Designing a minibinder against a DUF7793 domain

A binder for this site had to cover exposed hydrocarbon and aromatic side chains without stranding the charges and backbone groups beside them. The target was a DUF7793 domain-containing protein from a Flavobacteriales bacterium, and the binder was a helical protein of 64 residues. All structures were computed, and each verdict on binding was a prediction from the modeled interface, never a measurement.

Target sequence: MAPGETIEVRLAVLQLRADGIVEIRFKPGLTTDVAGVQEVVTARRRICGSGPRRVMVVLAPDVDFELGTTTTDTAPMVADRTVAEATVATTALNEKLARMYYDYIRHPFPTSVHTSEAEAVAWLLQQT

Starting binder: SLEKFLERVARGTFIYSIRFLRSLLDKVKNEGITIEDAKKAVEGLPENLKEVFDLMVAEYEAAN

Here is the predicted structure of the unmutated complex.
Amino acid sequence: MAPGETIEVRLAVLQLRADGIVEIRFKPGLTTDVAGVQEVVTARRRICGSGPRRVMVVLAPDVDFELGTTTTDTAPMVADRTVAEATVATTALNEKLARMYYDYIRHPFPTSVHTSEAEAVAWLLQQT
Amino acid sequence: SLEKFLERVARGTFIYSIRFLRSLLDKVKNEGITIEDAKKAVEGLPENLKEVFDLMVAEYEAAN
């Protein structure tokens, strides 16, 4: 996949950055549901291509989840395409929610939570 | 396996708890429940969930 390539799905815009990081930027005002999550996972696998990538997830400020998403564990679906995953949370609420999520749901790759994109990128580039 | 079943239960409990807290804040916004009474309703929850509710309330109060 070429750097700068984007894939837009209902919940998010995915982009392969020049540094090789896959950015997943969630749109505001939407509730995350099972169908939307499946669409993001499919796009994530496509944009990662054949090799595992460092992944940056940028949360919308108004994160919300549908209860049905409890039946979808996305980590195994993307593990063979993920070196490490960093979540960017720009509100104190979203930071707390993201840290709790990673504490409660074990991932088979390194994860981290950051309050700025620059910090997330720096952390991701150190992951091998 | 048992481990994967327990992970699904933990995930479900987390999401259900977050949606409960949002529902409670909605009652404050729309049904005349006071923030004080809502805080009493969450008093028995684990500390991290009470912290989430405090952050939800702070965002609501900032937006007025």
């Amino acid at each position: 996949m070429a750097p700068g390539e984007t894939i837009e799905v209902r919940l998010a815009v995915l982009q392969l950055r020049a540094d090789g990081i896959v950015e997943i930027r969630f749109k505001p005002g939407l509730t995350t549901d099972v169908a939307g999550v499946q669409e993001v996972v499919t796009a994530r696998r496509r944009i990662c291509g054949s090799g595992p990538r460092r992944v940056m997830v940028v949360l919308a400020p108004d994160v919300d989840f549908e209860l049905g998403t409890t039946t979808t564990d996305t980590a195994p679906m993307v593990a063979d395409r993920t070196v490490a995953e960093a979540t960017v949370a720009t509100t104190a609420l979203n930071e707390k929610l993201a840290r709790m999520y990673y504490d409660y749901i074990r991932h088979p790759f390194p994860t981290s939570v950051h309050t700025s994109e620059a910090e997330a990128v720096a952390w991701l580039l150190q992951q091998t | 396996s048992l481990e994967k079943f327990l992970e699904r239960v933990a995930r479900g409990t987390f999401i259900y708890s977050i949606r409960f807290l949002r529902s409670l804040l909605d009652k404050v916004k729309n049904e005349g429940i006071t923030i004080e009474d809502a805080k009493k309703a969450v008093e028995g929850l684990p500390e991290n969930l009470k912290e989430v509710f405090d952050l939800m309330v702070a965002e609501y109060e900032a937006a007025n």

Below, residues numbered 62 or higher belong to the target, and lower numbers, including all edits, to the binder. Initially, the binder's first helix met target Asp64, Leu67 and Thr70, while its second lay along Ala92, Leu93, Lys96 and Met100. Each round was compared with the working design, the best found up to that point.

Round 1. R22W, N48S, E51H and L55I made predicted binding far weaker, and the starting binder was kept. In the first helix, Arg22 had formed a salt bridge with target Asp64. In the second, Asn48 had hydrogen-bonded to Tyr104, Glu51 had paired with Lys96, and Leu55 had rested against Ala92, Leu93 and Lys96. The variant could not be placed reliably, so the loss could not be traced to any one contact.

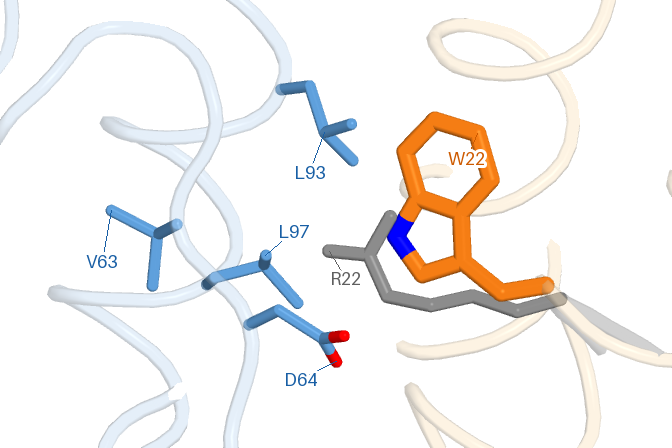
R22W, overlaid on the earlier pose near target Val63, Asp64, Leu93 and Leu97, with the old side chain gray, the new one orange and target residues blue. In every panel, a dashed line is a polar contact in that particular model; the text follows the consensus of the predictions, so the two can differ.

Round 2. With R22Y and L25K, predicted affinity rose. Tyr22 gave up arginine's salt bridge to Asp64 and its hydrogen bond to the Val63 backbone, and lay against Asp64, Phe65 and Leu97. Covering nonpolar surface with a ring may have repaid those losses. Position 25 made no lasting contact before or after, but elsewhere an unfavorable approach of binder Glu7 to target Asp73 disappeared. This became the working design.

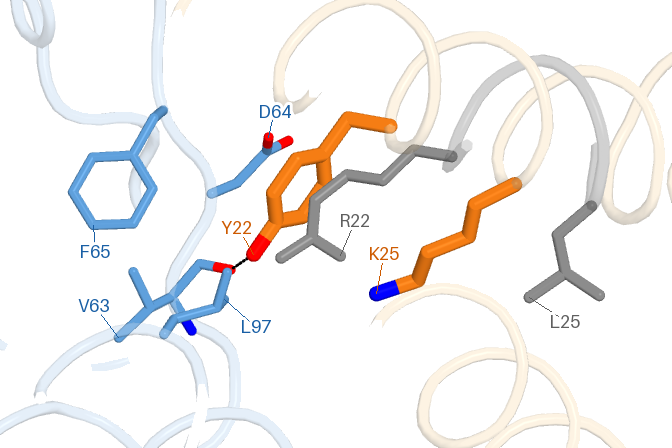
R22Y and L25K, shown with target Val63, Asp64, Phe65 and Leu97.

Round 3. R19L, P46L and E47G were predicted to boost binding greatly, and all were carried forward. The binder shifted on the target. Arg19 had touched Glu66 and Leu67, whereas Leu19 met Tyr104 and Ile105, plausibly better partners for a hydrocarbon side chain. Arg11 traded its salt bridge with Asp73 for one with Asp64, and Arg8 gained a hydrogen bond to the Val63 backbone. Positions 46 and 47, in the second helix, stayed off the interface, though they might have influenced the shift.

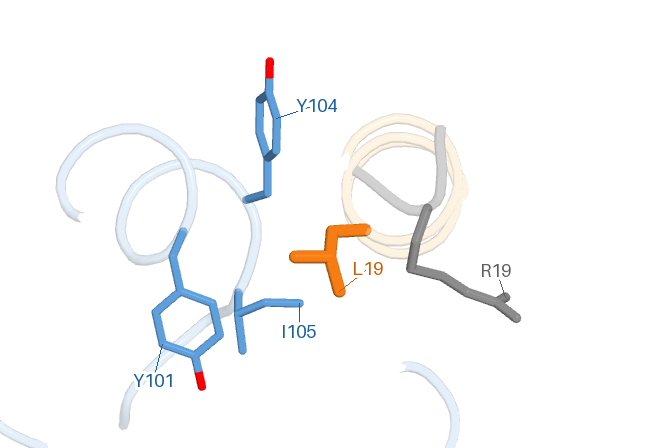
R19L beside target Tyr101, Tyr104 and Ile105, with the old binder laid onto the new pose.

Round 4. Predicted affinity fell sharply with F20R, E51D, L55F and M56L, which were discarded. Phe20 had leaned on Tyr104, Glu51 had paired with Lys96, and Leu55 and Met56 had both covered Leu93. No dependable pose emerged. A charge replacing a ring, or altered shapes along the second helix, could each have spoiled the fit.

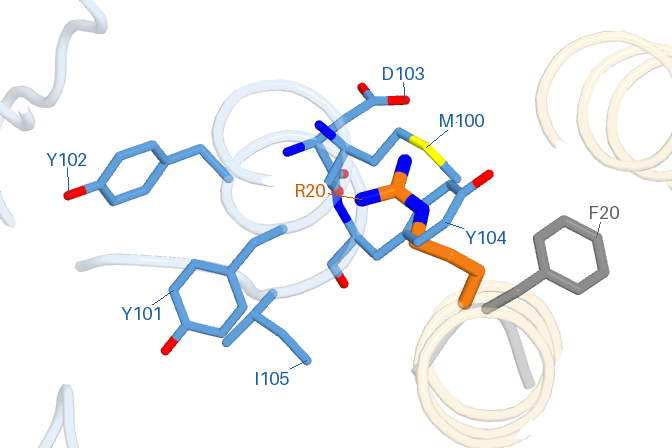
F20R, overlaid on the earlier pose near target Met100, Tyr101, Tyr104 and Ile105.

Round 5. A10I and L45H made predicted binding stronger and entered the working design. His45, in the second helix, kept leucine's contact with Tyr104 and added a hydrogen bond to it. Tyrosine offers both a ring and a hydroxyl, so a polar ring probably suited it. Leu19 also reached Tyr101. Position 10 remained clear of the target, and its contribution was not tested separately.

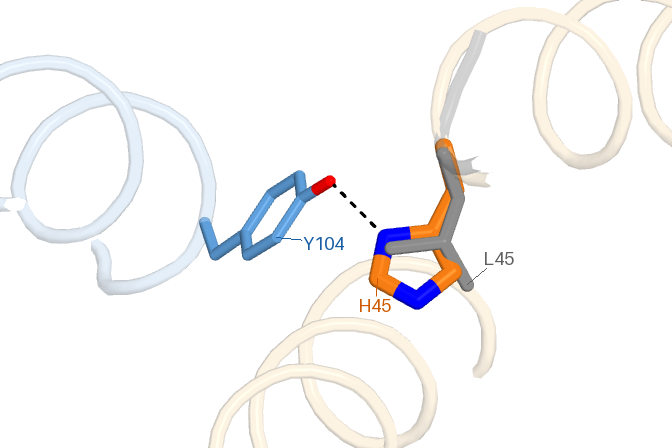
L45H next to target Tyr104.

Round 6. Under L19K, E51D and L55V, predicted binding was much weaker, and the working design stood. Lys19 abandoned Tyr101, Tyr104 and Ile105 for a hydrogen bond to the Thr69 backbone. Asp51 preserved the salt bridge to Lys96, but the shorter Val55 no longer reached that lysine. Reduced nonpolar coverage by both helices was a likely cost.

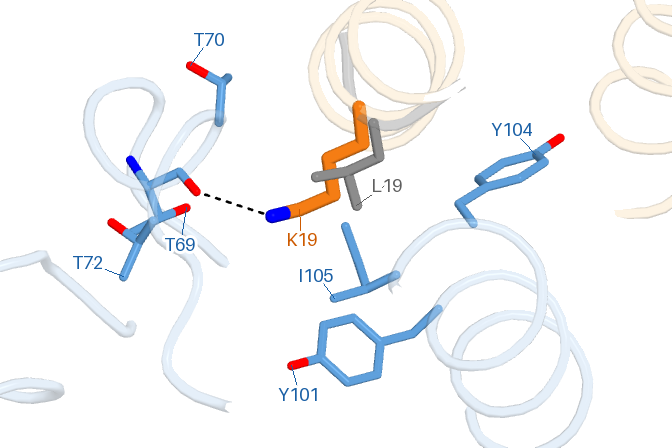
L19K among target Thr69, Thr70, Tyr101, Tyr104 and Ile105.

Round 7. S23D and N48D were predicted to diminish binding and were set aside. Both gained salt bridges, Asp23 with Arg106 and Asp48 with Lys96. However, Asp48 lost asparagine's hydrogen bonds to Lys96 and Tyr104, and binder Lys27 now sat near the like-charged Arg106. An amide can both donate and accept hydrogen bonds, while a carboxylate only accepts and is costly to strip of water. That difference may have outweighed the new charge pairs.

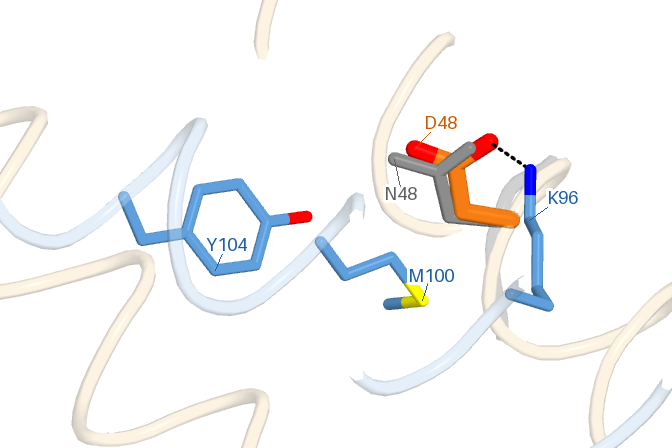
N48D with target Lys96, Met100 and Tyr104.

Round 8. D26N and L55V lowered predicted affinity steeply, so neither was kept. Asp26, in the first helix, had formed a salt bridge with Arg106, which neutral Asn26 only grazed. Val55 again fell short of Lys96, and Leu19 lost Tyr101. Both large setbacks involving valine suggested that leucine's reach mattered, although valine was never tried alone.

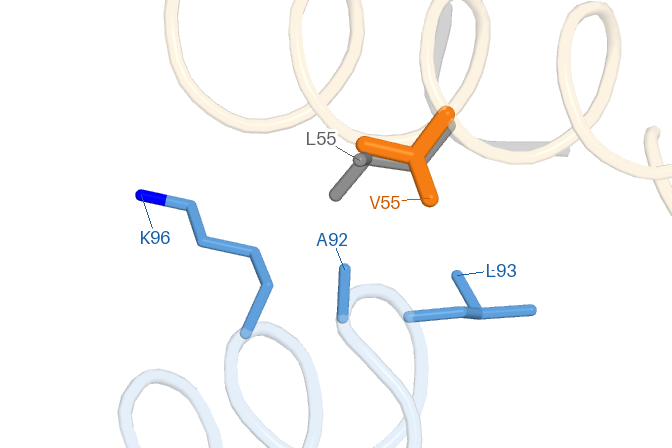
L55V facing target Ala92, Leu93 and Lys96.

Round 9. With G12I, Y16F, S23D and E31P, predicted binding grew stronger, giving a new working design. In the first helix, Ile12 reached Phe65 and Leu97, where glycine had offered no side chain. Phe16 lost tyrosine's hydrogen bond to the Leu97 backbone and its contact with Tyr104, but added Phe65 while keeping Leu97, Met100 and Tyr101. Asp23 paired with Arg106 as the loop residue at 31 let go of it. Fuller burial of the hydrophobic patch probably helped. The return of S23D also showed that an edit from a rejected set could belong to an improved one.

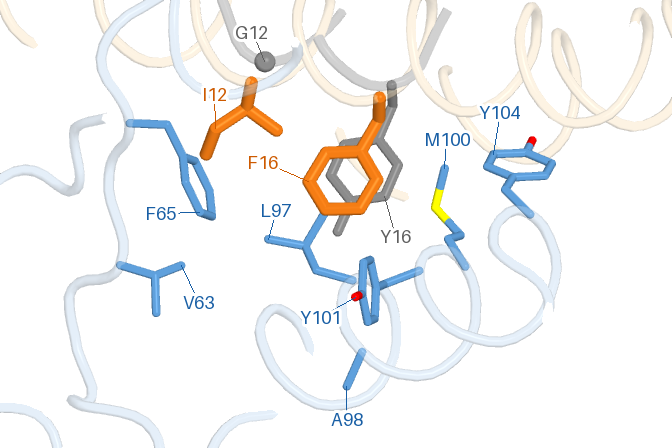
Y16F and G12I amid target Phe65, Leu97, Met100, Tyr101 and Tyr104.

Round 10. Predicted affinity fell with R11K and D23L, and both were dropped. Lys11 reproduced arginine's contacts with Asp64 and Leu67. Leu23 still touched Tyr104 but could not pair with Arg106. Elsewhere, Phe16 exchanged Phe65 for Tyr104, and Arg8 lost contact with Asp64. The cause may have been this rearrangement or the loss of a polar group beside Arg106.

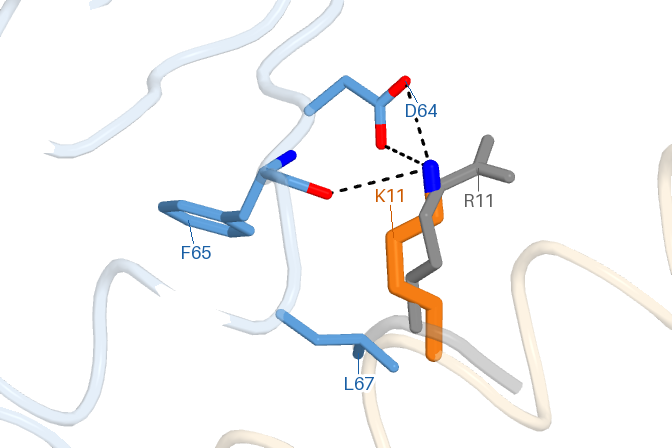
R11K alongside target Asp64, Phe65 and Leu67.

Round 11. E51Y and M56I gave weaker predicted binding and were not adopted. Tyr51 lay against Lys96 but lacked glutamate's charge, so the salt bridge vanished. Ile56 touched Leu93 as methionine had. The missing charge pair was a reasonable explanation, though the first helix also lost contacts, from Arg8 to Asp64 and from Ile12 to Phe65.

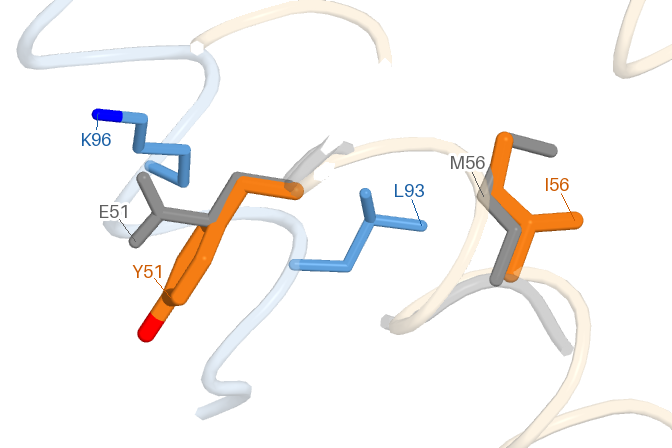
E51Y and M56I with target Leu93 and Lys96.

Round 12. F16Y, I18L, F20L and M56W were predicted to diminish binding severely, leaving the working design in place. Tyr16 regained its hydrogen bond to the Leu97 backbone and its contact with Tyr104, but left Phe65. Leu20 scarcely reached Tyr104, which phenylalanine had covered. Leu18 and Trp56 kept their predecessors' partners, Thr70 and Leu93. Ile12 also lost Leu97, and Asp23 lost Tyr104, suggesting a looser fit along the first helix.

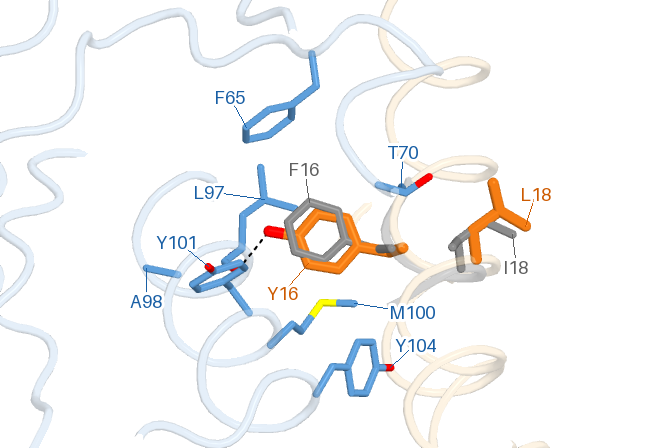
F16Y and I18L with target Phe65, Thr70, Leu97, Met100, Tyr101 and Tyr104.

Round 13. After R11Y, N48L and L55Q, predicted binding was far weaker, and the set was rejected. Tyr11 lost the Asp64 salt bridge and the Leu67 contact, merely brushing Phe65. Leu48 retained only Met100, forfeiting both hydrogen bonds. Gln55 kept leucine's neighbors but brought an amide to a largely nonpolar spot. Each edit plausibly mismatched its surroundings, and both Ile12 and Phe16 slipped off Phe65.

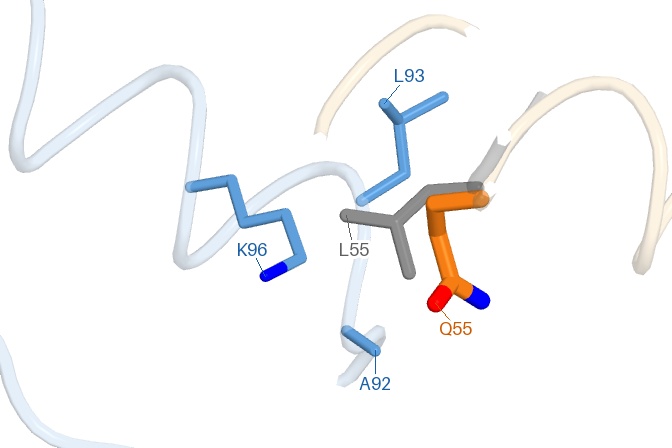
L55Q against target Ala92, Leu93 and Lys96.

Round 14. R8A, R11A, E51L and L55G caused a large fall in predicted affinity and were discarded. They removed the arginines that had engaged Val63 and Asp64, the charge opposite Lys96, and the leucine covering Ala92 and Leu93. The model found no convincing placement, perhaps because both helices lost anchors at once.

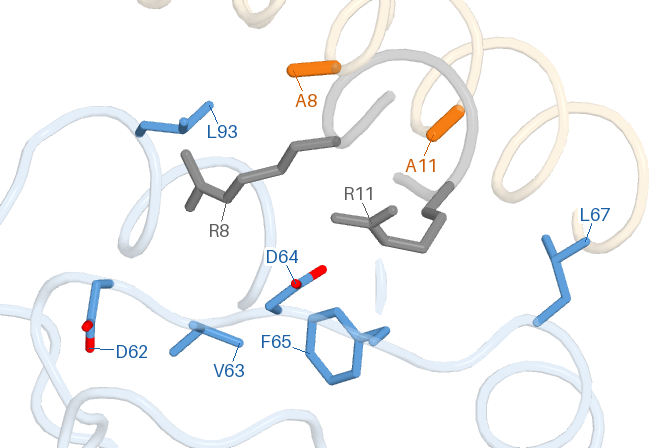
R8A and R11A near target Val63, Asp64, Phe65 and Leu67.

Round 15. With R11E, I15M, E51K and M56Q, predicted binding weakened greatly, and the working design was retained. Ile15 had touched Phe65, Leu67 and Thr70, and Met56 had touched Leu93. The variant's pose was uncertain, but in the old arrangement Glu11 would have faced Asp64 and Lys51 would have faced Lys96, turning two attractions into likely repulsions.

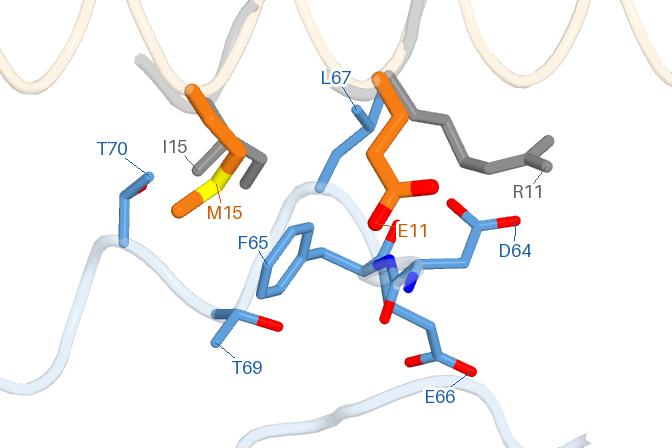
I15M and R11E, overlaid on the earlier pose near target Asp64, Phe65, Leu67 and Thr70.

Round 16. I18T, L19Y, Y22F and D23N left predicted affinity about level and were not carried forward. Thr18 still met Thr70, and Tyr19 added Thr70 and Tyr101 to leucine's partners. Phe22 touched Thr70 but lost tyrosine's hydrogen bond to its backbone and the contact with Ile105. Asn23 exchanged the Arg106 salt bridge for a hydrogen bond to the Tyr104 backbone. Gains and losses may have canceled, so that salt bridge appeared replaceable.

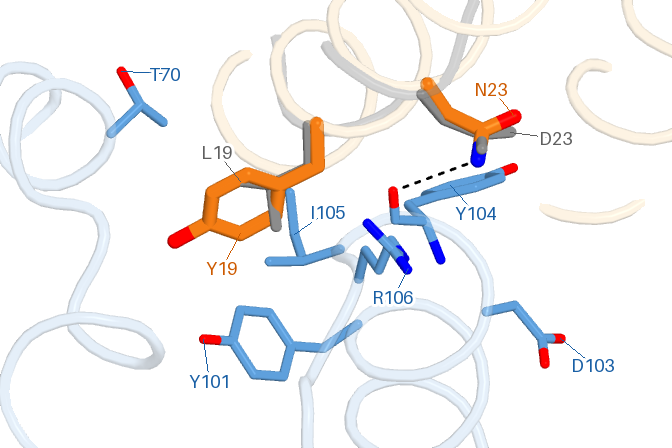
L19Y and D23N with target Thr70, Tyr101, Tyr104, Ile105 and Arg106.

Round 17. Predicted binding was essentially unchanged by F16W and L19F, so the working design stayed. Trp16 kept phenylalanine's partners and hydrogen-bonded to the Leu97 backbone. Phe19 added Tyr101, while Ile12 lost Phe65. The surface seemed to accommodate larger rings without rewarding them.

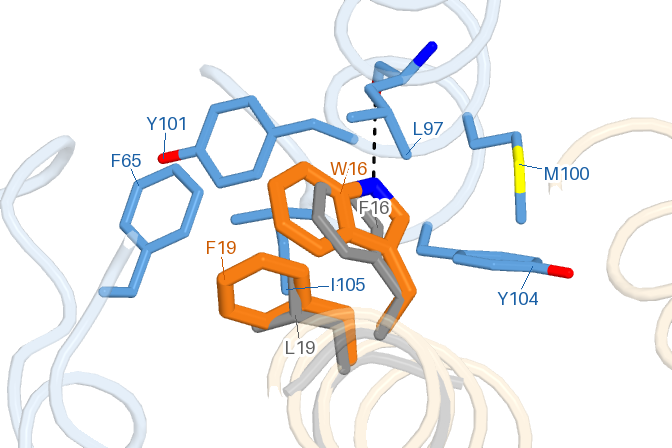
F16W and L19F among target Phe65, Leu97, Met100, Tyr101, Tyr104 and Ile105.

The best design overall came from round 9 and included the edits of rounds 2, 3 and 5. Its modeled interface was confident, and its predicted binding was far stronger than that of the starting binder.

Final binder: SLEKFLERVIRITFIFSILFLYDLKDKVKNPGITIEDAKKAVEGHLGNLKEVFDLMVAEYEAAN

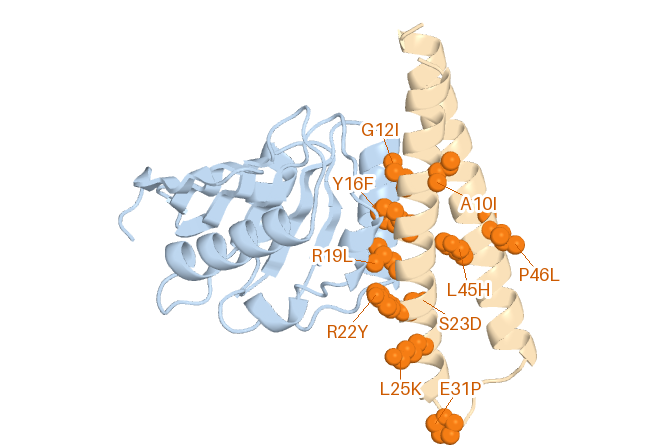
The final complex, with the target pale blue, the binder pale orange and side chains that differ from the start as orange spheres.

Because edits always came in groups, the preferences at single positions remained inferences. The predictions favored a hydrophobic face on the first helix: Ile12, Ile15 and Phe16 over target Phe65 and its neighbors, Leu19 against Tyr104 and Ile105, and Phe20 against Tyr104. Larger rings were tolerated at 16 and 19. On the second helix, they favored Leu55 and Met56 over Leu93, with Val52 left in place against Leu97 and Met100.

Around this core, the predictions favored matched polar groups: Arg8 and Arg11 toward Val63 and Asp64, Glu51 opposite Lys96, His45 and Asn48 hydrogen-bonding to Tyr104, and a polar residue at 23 near Arg106. They argued against charges at 19 or 20, replacing the amide at 48, removing or reversing the charges at 11 and 51, and departing from leucine at 55.